# Designing a minibinder for a Tubby C-terminal domain-containing protein

A tryptophan is the landmark of this site on the target, a Tubby C-terminal domain-containing protein from Bacillaceae. It sits in a helical stretch that mixes hydrophobic and positively charged side chains, beside a loop bearing serines and lysines. All structures and outcomes here are computed predictions, untested in the laboratory.

Target sequence: MKVYTYKPPKVKSSTKSSNVVNEKGEIVCSFKRTFKYKWNRIADLFLENNYFVQYDIYSVDGSLLYQGTKIPRWGKTQYKIIHTATKEEFHITYLSWQTVSPEMQIASTSTSQTFVVKKDVMERARIYYNDIEIARWDMKMMKLFQSTIQIEESSPIQDPAFFVCFFQCVFYLGN

Starting binder, 75 residues: NHPPTADELVDIGIAILDAQDNAVDAVYADKDLSDDEVEAKTKQVNDLTERLIQIVRPKLFKQIAIELHHHFFNN

Co-folded model of the target and the binder:
């Protein structure tokens, strides 16, 4: 099991970069919230800071690894994550009509892999593949939203950048 | 010598938000502050930021509504 930690900015509208570190304290990637247009960031203040959501994840050498976006729509919200090197897309959709205890699916457009995401009542979310928990996210609001990601060796995705992209887009801003 | 354009008002709003972000970081970096002092100063920064944003909001309201309409119906 591999463990990664990060502290997102204290202001949700911030576009500042945040580093993700492994258990040795080594930086493995970084991320920031981005807005397509400057007016999006201003308008979002009046939309609970969670309408125009995009997170960009960078390698230590500055290459863009993933982009995650929120797709607001008539029904339930959807999200999309793009792996920039391969152009693989991951589509995130709700599996239930209830938003109080959300269950979500992550589906790759390039493979047949699907993942189920379950949010606990506390500051925790879990990701399952073939009914096996393969990743976990914990956030501590009392510690400046310090977040921990745990990835099991059985996970078909081992890149912490993918999981950071997902958790920041979907859970950090209040969904 | 002209009234600010919508783009100039947006730039002012962005500068206000960046100043908020930097000020909050500075509050949390100050090791001489207690947790209660950090909370109080952060609230003061956030309250001031809200007041400053309200100054620019009325002049941008129509443009924001137009952009949101396009976003809802063109995505």
């Amino acid at each position: 099991m591999k463990v990664y930690t990060y502290k997102p900015p204290k202001v949700k509208s911030s576009t500042k970069s945040s580093n993700v570190v492994n258990e040795k304290g080594e930086i493995v990637c970084s991320f920031k919230r981005t807005f397509k247009y400057k007016w999006n960031r201003i308008a979002d203040l009046f939309l609970e800071n969670n309408y125009f959501v995009q997170y960009d994840i960078y390698s230590v050498d500055g290459s863009l690894l993933y982009q995650g976006t929120k797709i607001p729509r008539w029904g339930k919200t959807q999200y999309k994550i793009i792996h920039t090197a391969t152009k693989e897309e991951f589509h995130i959709t709700y599996l239930s009509w209830q938003t109080v205890s959300p269950e979500m699916q992550i589906a790759s457009t390039s493979t047949s892999q699907t993942f189920v995401v379950k949010k606990d009542v506390m500051e925790r979310a879990r990701i399952y593949y073939n009914d096996i928990e393969i990743a976990r996210w914990d956030m501590k609001m009392m510690k400046l939203f310090q977040s921990t990601i745990q990835i099991e060796e059985s996970s078909p995705i081992q890149d912490p950048a993918f999981f950071v992209c997902f958790f920041q887009c979907v859970f950090y801003l209040g969904n | 010598n002209h009234p600010p354009t919508a783009d100039e008002l947006v730039d002012i709003g962005i500068a206000i938000l960046d100043a908020q972000d930097n000020a909050v970081d500075a509050v949390y970096a100050d090791k001489d502050l207690s947790d209660d002092e950090v909370e109080a100063k952060t609230k003061q920064v956030n309250d001031l930021t809200e007041r400053l944003i309200q100054i620019v909001r009325p002049k941008l309201f129509k443009q924001i509504a137009i952009e949101l309409h396009h976003h809802f119906f063109n995505n």

The binder's helix 1 runs from target Trp39, past Ile42 and Leu45, to the loop, pairing its aspartates with target Lys38, Arg41 and Lys16. Helix 2 adds packing, including against target Phe46. Each trial alters the baseline, meaning the best design so far, and is compared with it.

## The middle of helix 1

Trial 1 makes L17K/N22F/R57I. Binder Leu17 rests against target Arg41, Ile42 and Leu45, Asn22 hydrogen-bonds to target Lys16, and Arg57 lies on target Phe46. Predicted stability is about the same, so the baseline stays. Lys17 retains only target Leu45, Phe22 has no steady partner, and Ile57 still meets target Phe46. Helix 2 sheds some packing, while binder Ala6 and Asp7 engage the target around Lys38 and Trp39, perhaps offsetting the losses.

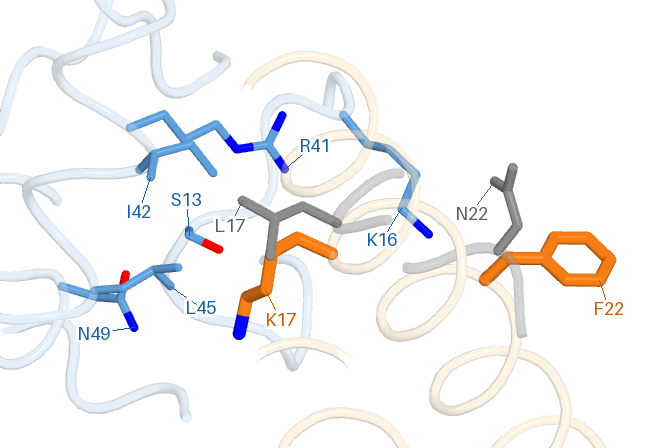
L17K/N22F near target Lys16, Arg41, Ile42 and Leu45, with old side chains gray, new ones orange and target residues blue. Throughout, dashed lines are the polar contacts of just the one model drawn; the text counts only contacts that most of the models share.

Trial 2, I14V, shortens a binder side chain that touches target Lys38, Arg41 and Ile42. It is predicted to leave stability essentially unchanged and is not kept. Valine still reaches Lys38 and Ile42, suggesting that the lost packing against Arg41 contributes little.

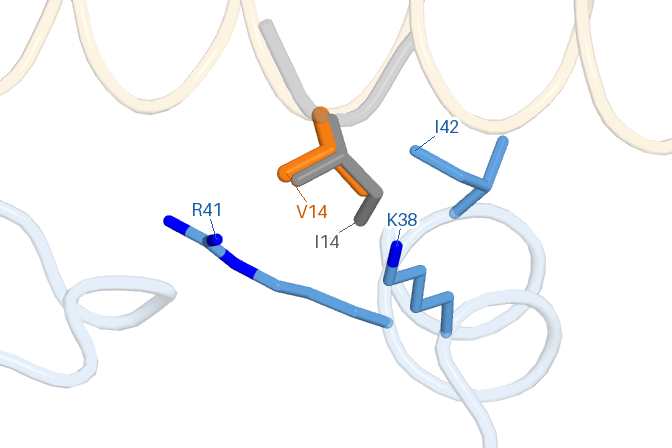
I14V beside target Lys38, Arg41 and Ile42.

Trial 3, I14N/N22D/T42N, replaces the same isoleucine, the asparagine bonded to target Lys16, and a helix 2 threonine with no steady target contact. The set is predicted to stabilize the complex and becomes the baseline. Asn14 hydrogen-bonds to target Arg41 and the backbone of Lys38 while still touching Ile42. Asp22 forms a salt bridge with target Lys16 as binder Asp21 gives up its own. Binder Asn42 finds no partner, and Ile53 leaves target Phe46. Either new polar interaction could explain the gain.

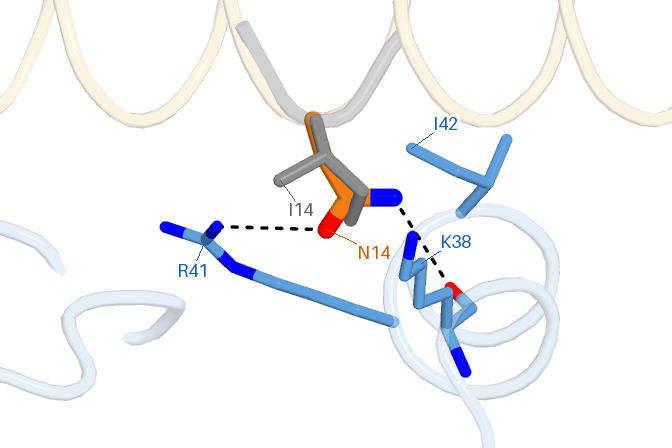
I14N among target Lys38, Arg41 and Ile42.

Trial 4 uses N14V alone, replacing the asparagine bonded to target Lys38 and Arg41. This is predicted to destabilize the complex, so Asn14 stays. Valine contacts target Lys38 and Ile42, and binder Leu17 picks up Ile42, but the hydrogen bonds are gone. Since valine roughly matches isoleucine in trial 2 yet falls short of asparagine here, those bonds probably account for some of the gain in trial 3.

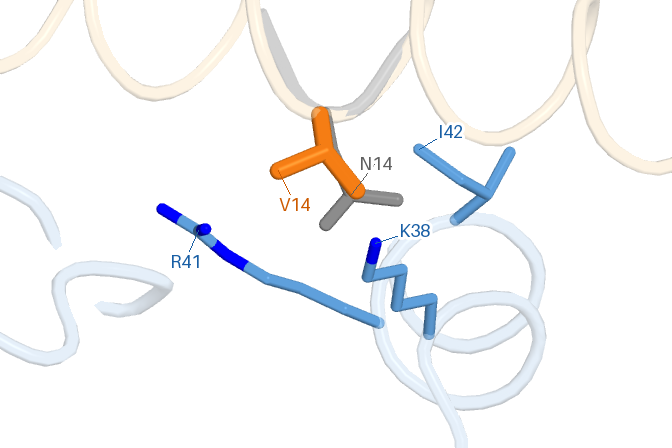
N14V against target Lys38, Arg41 and Ile42.

## Helix 2 and the aspartates of helix 1

Trial 5 makes E39K/R57K/F73L in helix 2. Of the three old residues, only Arg57 has a steady partner, target Phe46. The substitutions are predicted to stabilize the complex, and all are carried forward. Lys57 keeps the Phe46 contact, lysine having a hydrocarbon stem much as arginine does, and the other two gain none. The contacts do not explain the improvement.

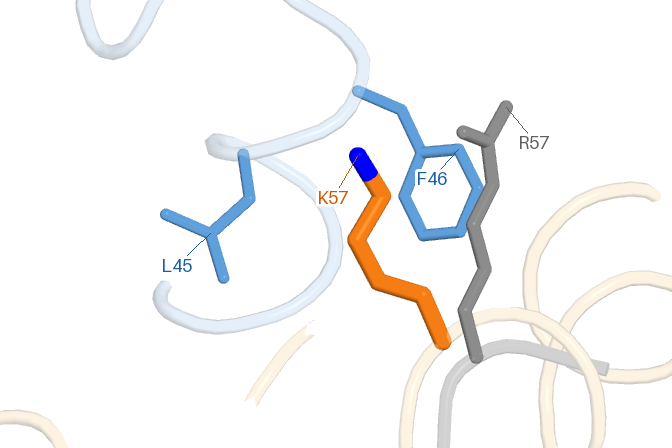
R57K next to target Leu45 and Phe46.

Trial 6, D11Y/D21Y/D22T, changes three binder aspartates. Asp11 and Asp22 form salt bridges with target Lys38 and Lys16 respectively, while Asp21 hydrogen-bonds to target Ser14 and nestles against Lys16. The set is predicted to destabilize the complex greatly and is dropped. The binder can no longer be placed reliably, so its new contacts are unknown. Removing three negative charges probably spoils the match to this positive surface.

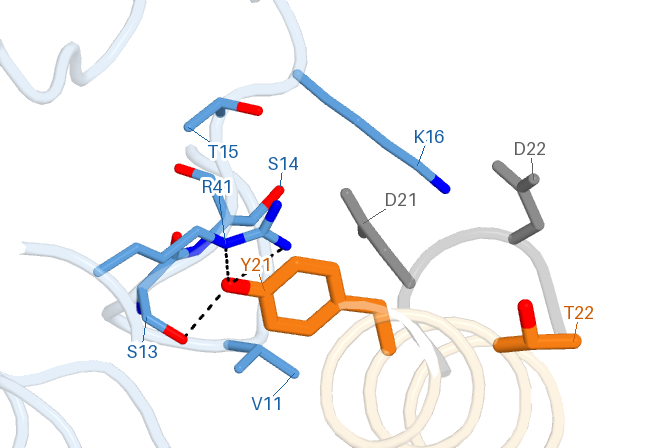
D21Y/D22T near target Ser14, Lys16 and Arg41.

Trial 7, R51E, reverses a charge at a helix 2 position with no steady target contact. Predicted stability hardly moves, and Arg51 is retained. Glutamate finds no partner either, so the charge is probably too far from the target to matter.

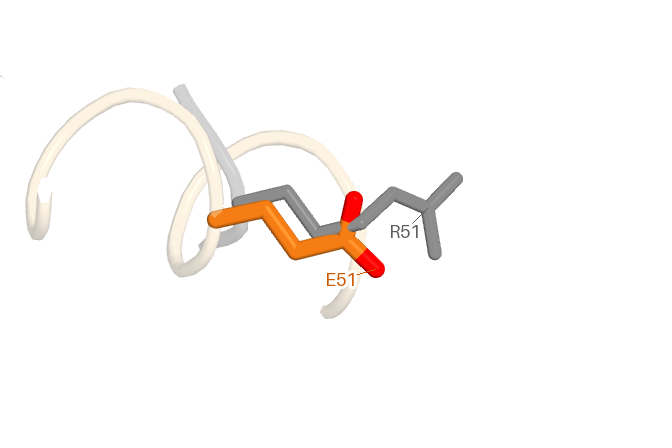
R51E, with no target residue close enough to draw.

Trial 8 combines N14D/D21F/V24I. Binder Asn14 bonds to target Lys38 and Arg41, Asp21 bonds to target Ser14, and Val24 touches target Val11. The combination is predicted to destabilize the complex severely, leaving no dependable arrangement, and is discarded. Phenylalanine cannot reproduce the Ser14 bond, and charged aspartate lacks the amide with which asparagine can donate a hydrogen bond to a backbone oxygen. Either loss could contribute.

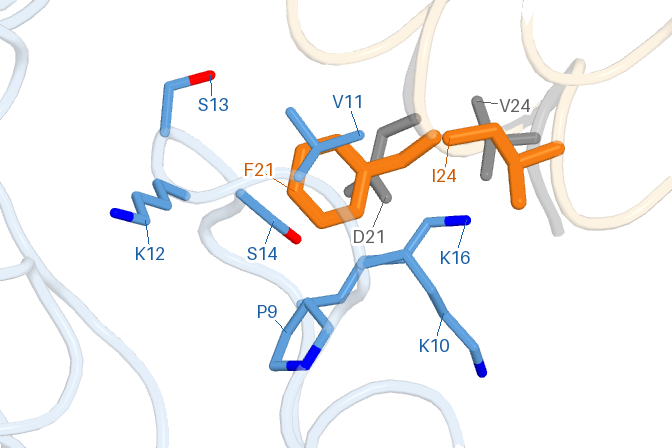
D21F/V24I laid onto the baseline's pose, near target Lys10, Val11, Ser14 and Lys16.

Trial 9, D21F/K57A/F61H, replaces the partner of target Ser14 along with two helix 2 residues lying on target Phe46. It too is predicted to destabilize the complex greatly, and the baseline stands. No trustworthy placement emerges. Disturbing the loop contact and the Phe46 packing at once may be responsible, but their effects cannot be separated.

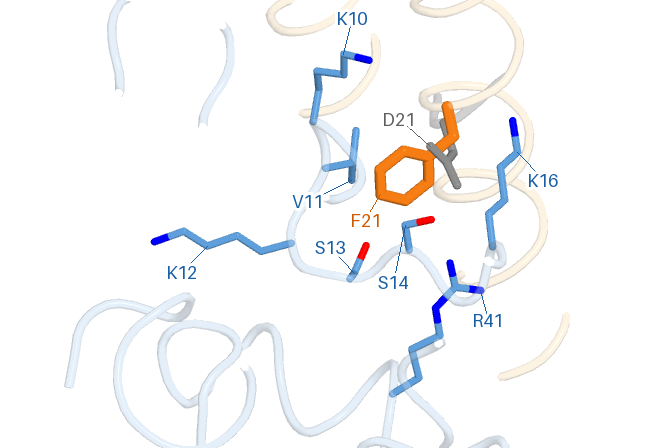
D21F overlaid on the baseline's pose, beside target Ser13, Ser14 and Lys16.

Trial 10 tests D18T/D21V/I64V. Binder Asp18 pairs with target Arg41, Asp21 bonds to target Ser14, and Ile64 touches target Trp39, Ala43 and Phe46. Predicted to destabilize the complex sharply, the set is not adopted. The binder's position becomes uncertain. Even a small hydrophobic residue at position 21 fares poorly in this company, hinting that lost charge and hydrogen bonding matter beyond any problem of bulk.

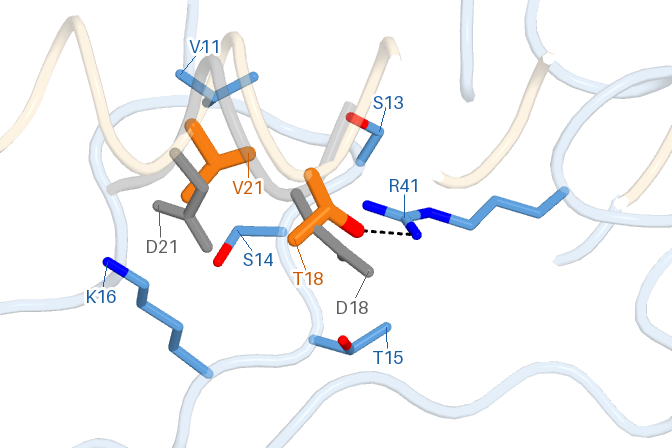
D18T/D21V near target Ser14, Lys16 and Arg41.

## Around target Ile42, Leu45 and Phe46

Trial 11 introduces N14E/L17E/D22E. Binder Asn14 bonds to target Lys38 and Arg41, Leu17 lies against target Arg41 and Leu45, and Asp22 pairs with target Lys16. The glutamates are predicted to destabilize the complex heavily and are rejected, with no reliable contacts to inspect. Extra negative charge is evidently not enough. Glu17 would put a charge beside hydrophobic Leu45, and Glu14 is longer than asparagine and lacks its donor group.

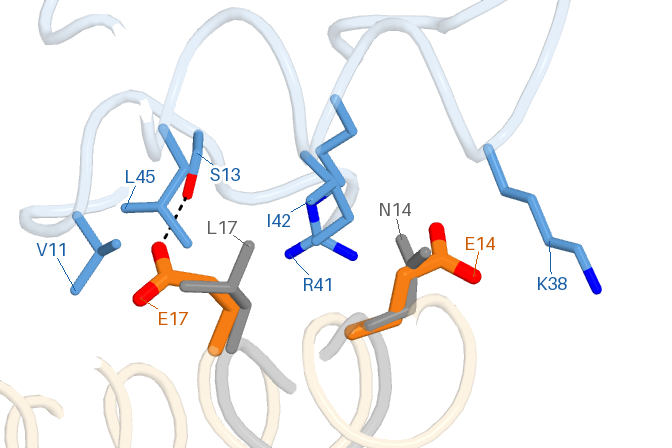
N14E/L17E beside target Lys38, Arg41, Ile42 and Leu45.

Trial 12, L60V, shortens a helix 2 leucine that only grazes target Ile42. The substitution is predicted to destabilize the complex, so leucine remains. Val60 has no steady target contact, and binder Ile64 loses target Phe46. Leucine may support the surrounding packing, or valine, which branches close to the backbone, may suit the helix less well.

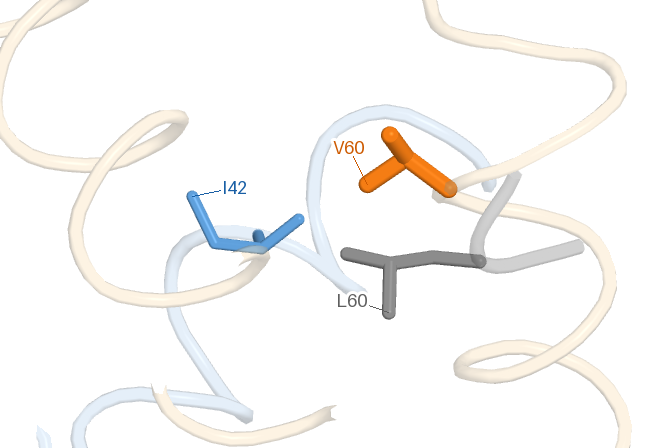
L60V near target Ile42.

Trial 13 makes D21K/F61V/E67M, at binder residues that meet target Ser14 and Lys16, Phe46, and Trp39 respectively. Together they are predicted to destabilize the complex greatly, and none is kept. The binding geometry is unresolved. Lys21 would bring a positive charge next to target Lys16, making repulsion plausible, although the helix 2 changes may also hurt.

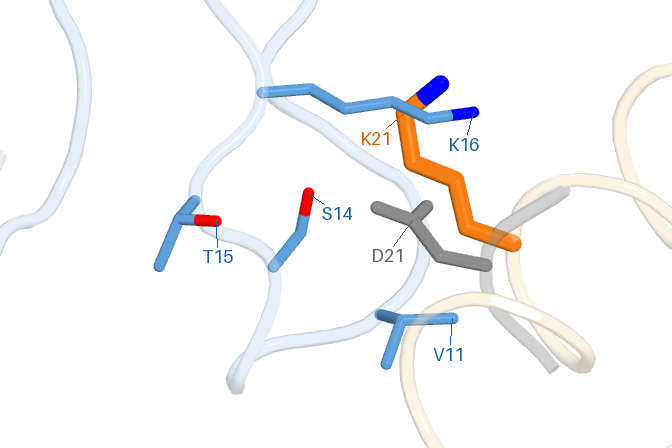
D21K laid onto the baseline's pose, near target Val11, Ser14 and Lys16.

Trial 14, G13L, adds a side chain where a helix 1 glycine just brushes target Ile42. This single substitution is predicted to stabilize the complex greatly and enters the baseline. Leu13 now packs against Ile42. Binder Ala6 gains target Trp39, and Asp7 adds a salt bridge to target Lys38 and a hydrogen bond to Trp39. Meanwhile, binder Ile64 releases target Ala43 and Phe46, and Glu67 leaves target Trp39.

Leucine probably fills a hydrophobic gap, and it also favors a helix more than flexible glycine does. The same Ala6 and Asp7 contacts appear in trial 1 without a net benefit, so they may not be the whole explanation.

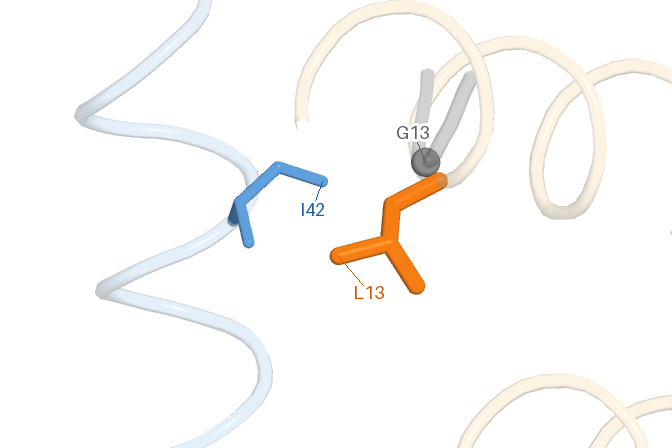
G13L beside target Ile42.

## The end of the site at target Trp39

Trial 15 combines A6E/L17F/K39S. Binder Ala6 sits on target Trp39, Leu17 touches target Arg41 and Leu45, and binder Lys39 has no steady partner. These changes are predicted to destabilize the complex severely and are set aside. With no credible placement to examine, the reasons are tentative: glutamate may fit poorly against the tryptophan ring, or phenylalanine may crowd the target helix.

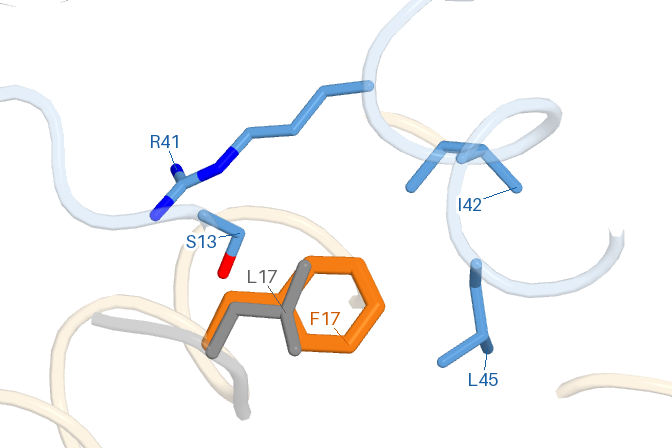
L17F among target Ser13, Arg41, Ile42 and Leu45.

Trial 16 makes V10T/K39E/I64F. Binder Val10 contacts target Lys38 and Trp39, Ile64 also meets Trp39, and binder Lys39 has no lasting contact. The set is predicted to destabilize the complex, so the baseline holds. Thr10 and Phe64 keep the same partners, but binder Asp7 loses its hydrogen bond to Trp39. A new hydroxyl or a bulkier ring may disturb the fit there, though the charge reversal could also contribute.

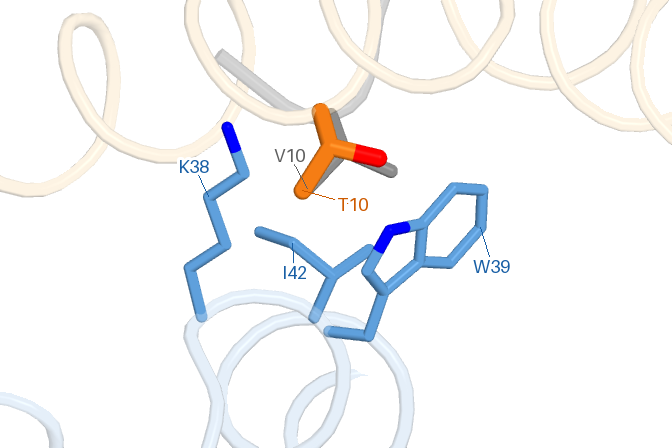
V10T next to target Lys38, Trp39 and Ile42.

## The whole interface

The best design comes from trial 14 and carries G13L/I14N/N22D/E39K/T42N/R57K/F73L. Together these are predicted to stabilize the complex greatly relative to the start, with a confidently modelled interface.

Final sequence: NHPPTADELVDILNAILDAQDDAVDAVYADKDLSDDEVKAKNKQVNDLTERLIQIVKPKLFKQIAIELHHHFLNN

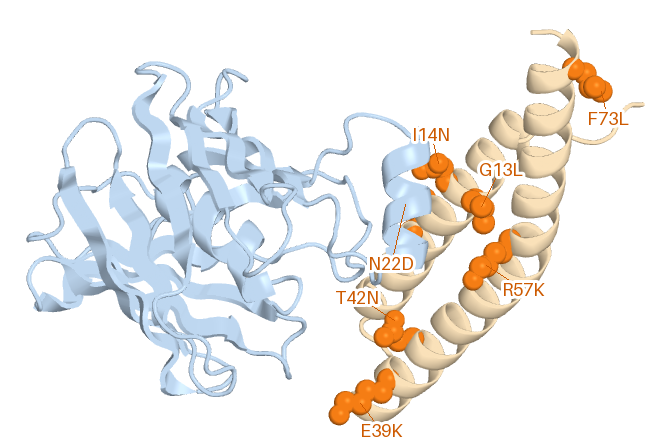
The final complex, with the target pale blue, the binder pale orange and side chains that differ from the start as orange spheres.

The predictions favor a binder helix combining hydrophobic packing with precisely placed polar groups. Single substitutions give the clearest support to leucine at 13 against target Ile42, asparagine at 14 bonding to target Lys38 and Arg41, and leucine at 60, which finally rests on target Trp39. Binder Ala6, Val10 and Ile64 also cover that tryptophan, Leu17 and Ile53 meet target Leu45, and Lys57 and Phe61 meet target Phe46. Binder Gln20, Val24 and Tyr28 extend the packing onto the target's loops.

The favored design also places aspartates at 7 and 11 for target Lys38, at 18 for Arg41, at 22 and 25 for Lys16, and at 21 for Ser14. Every replacement of Asp21 comes with a large predicted loss, though always alongside other substitutions. With the same caveat, the predictions argue against stripping away acidic partners, putting glutamate or phenylalanine at 17, or making the packing around target Trp39 more polar or bulky. More directly, they disfavor glycine at 13 and valine at either 14 or 60.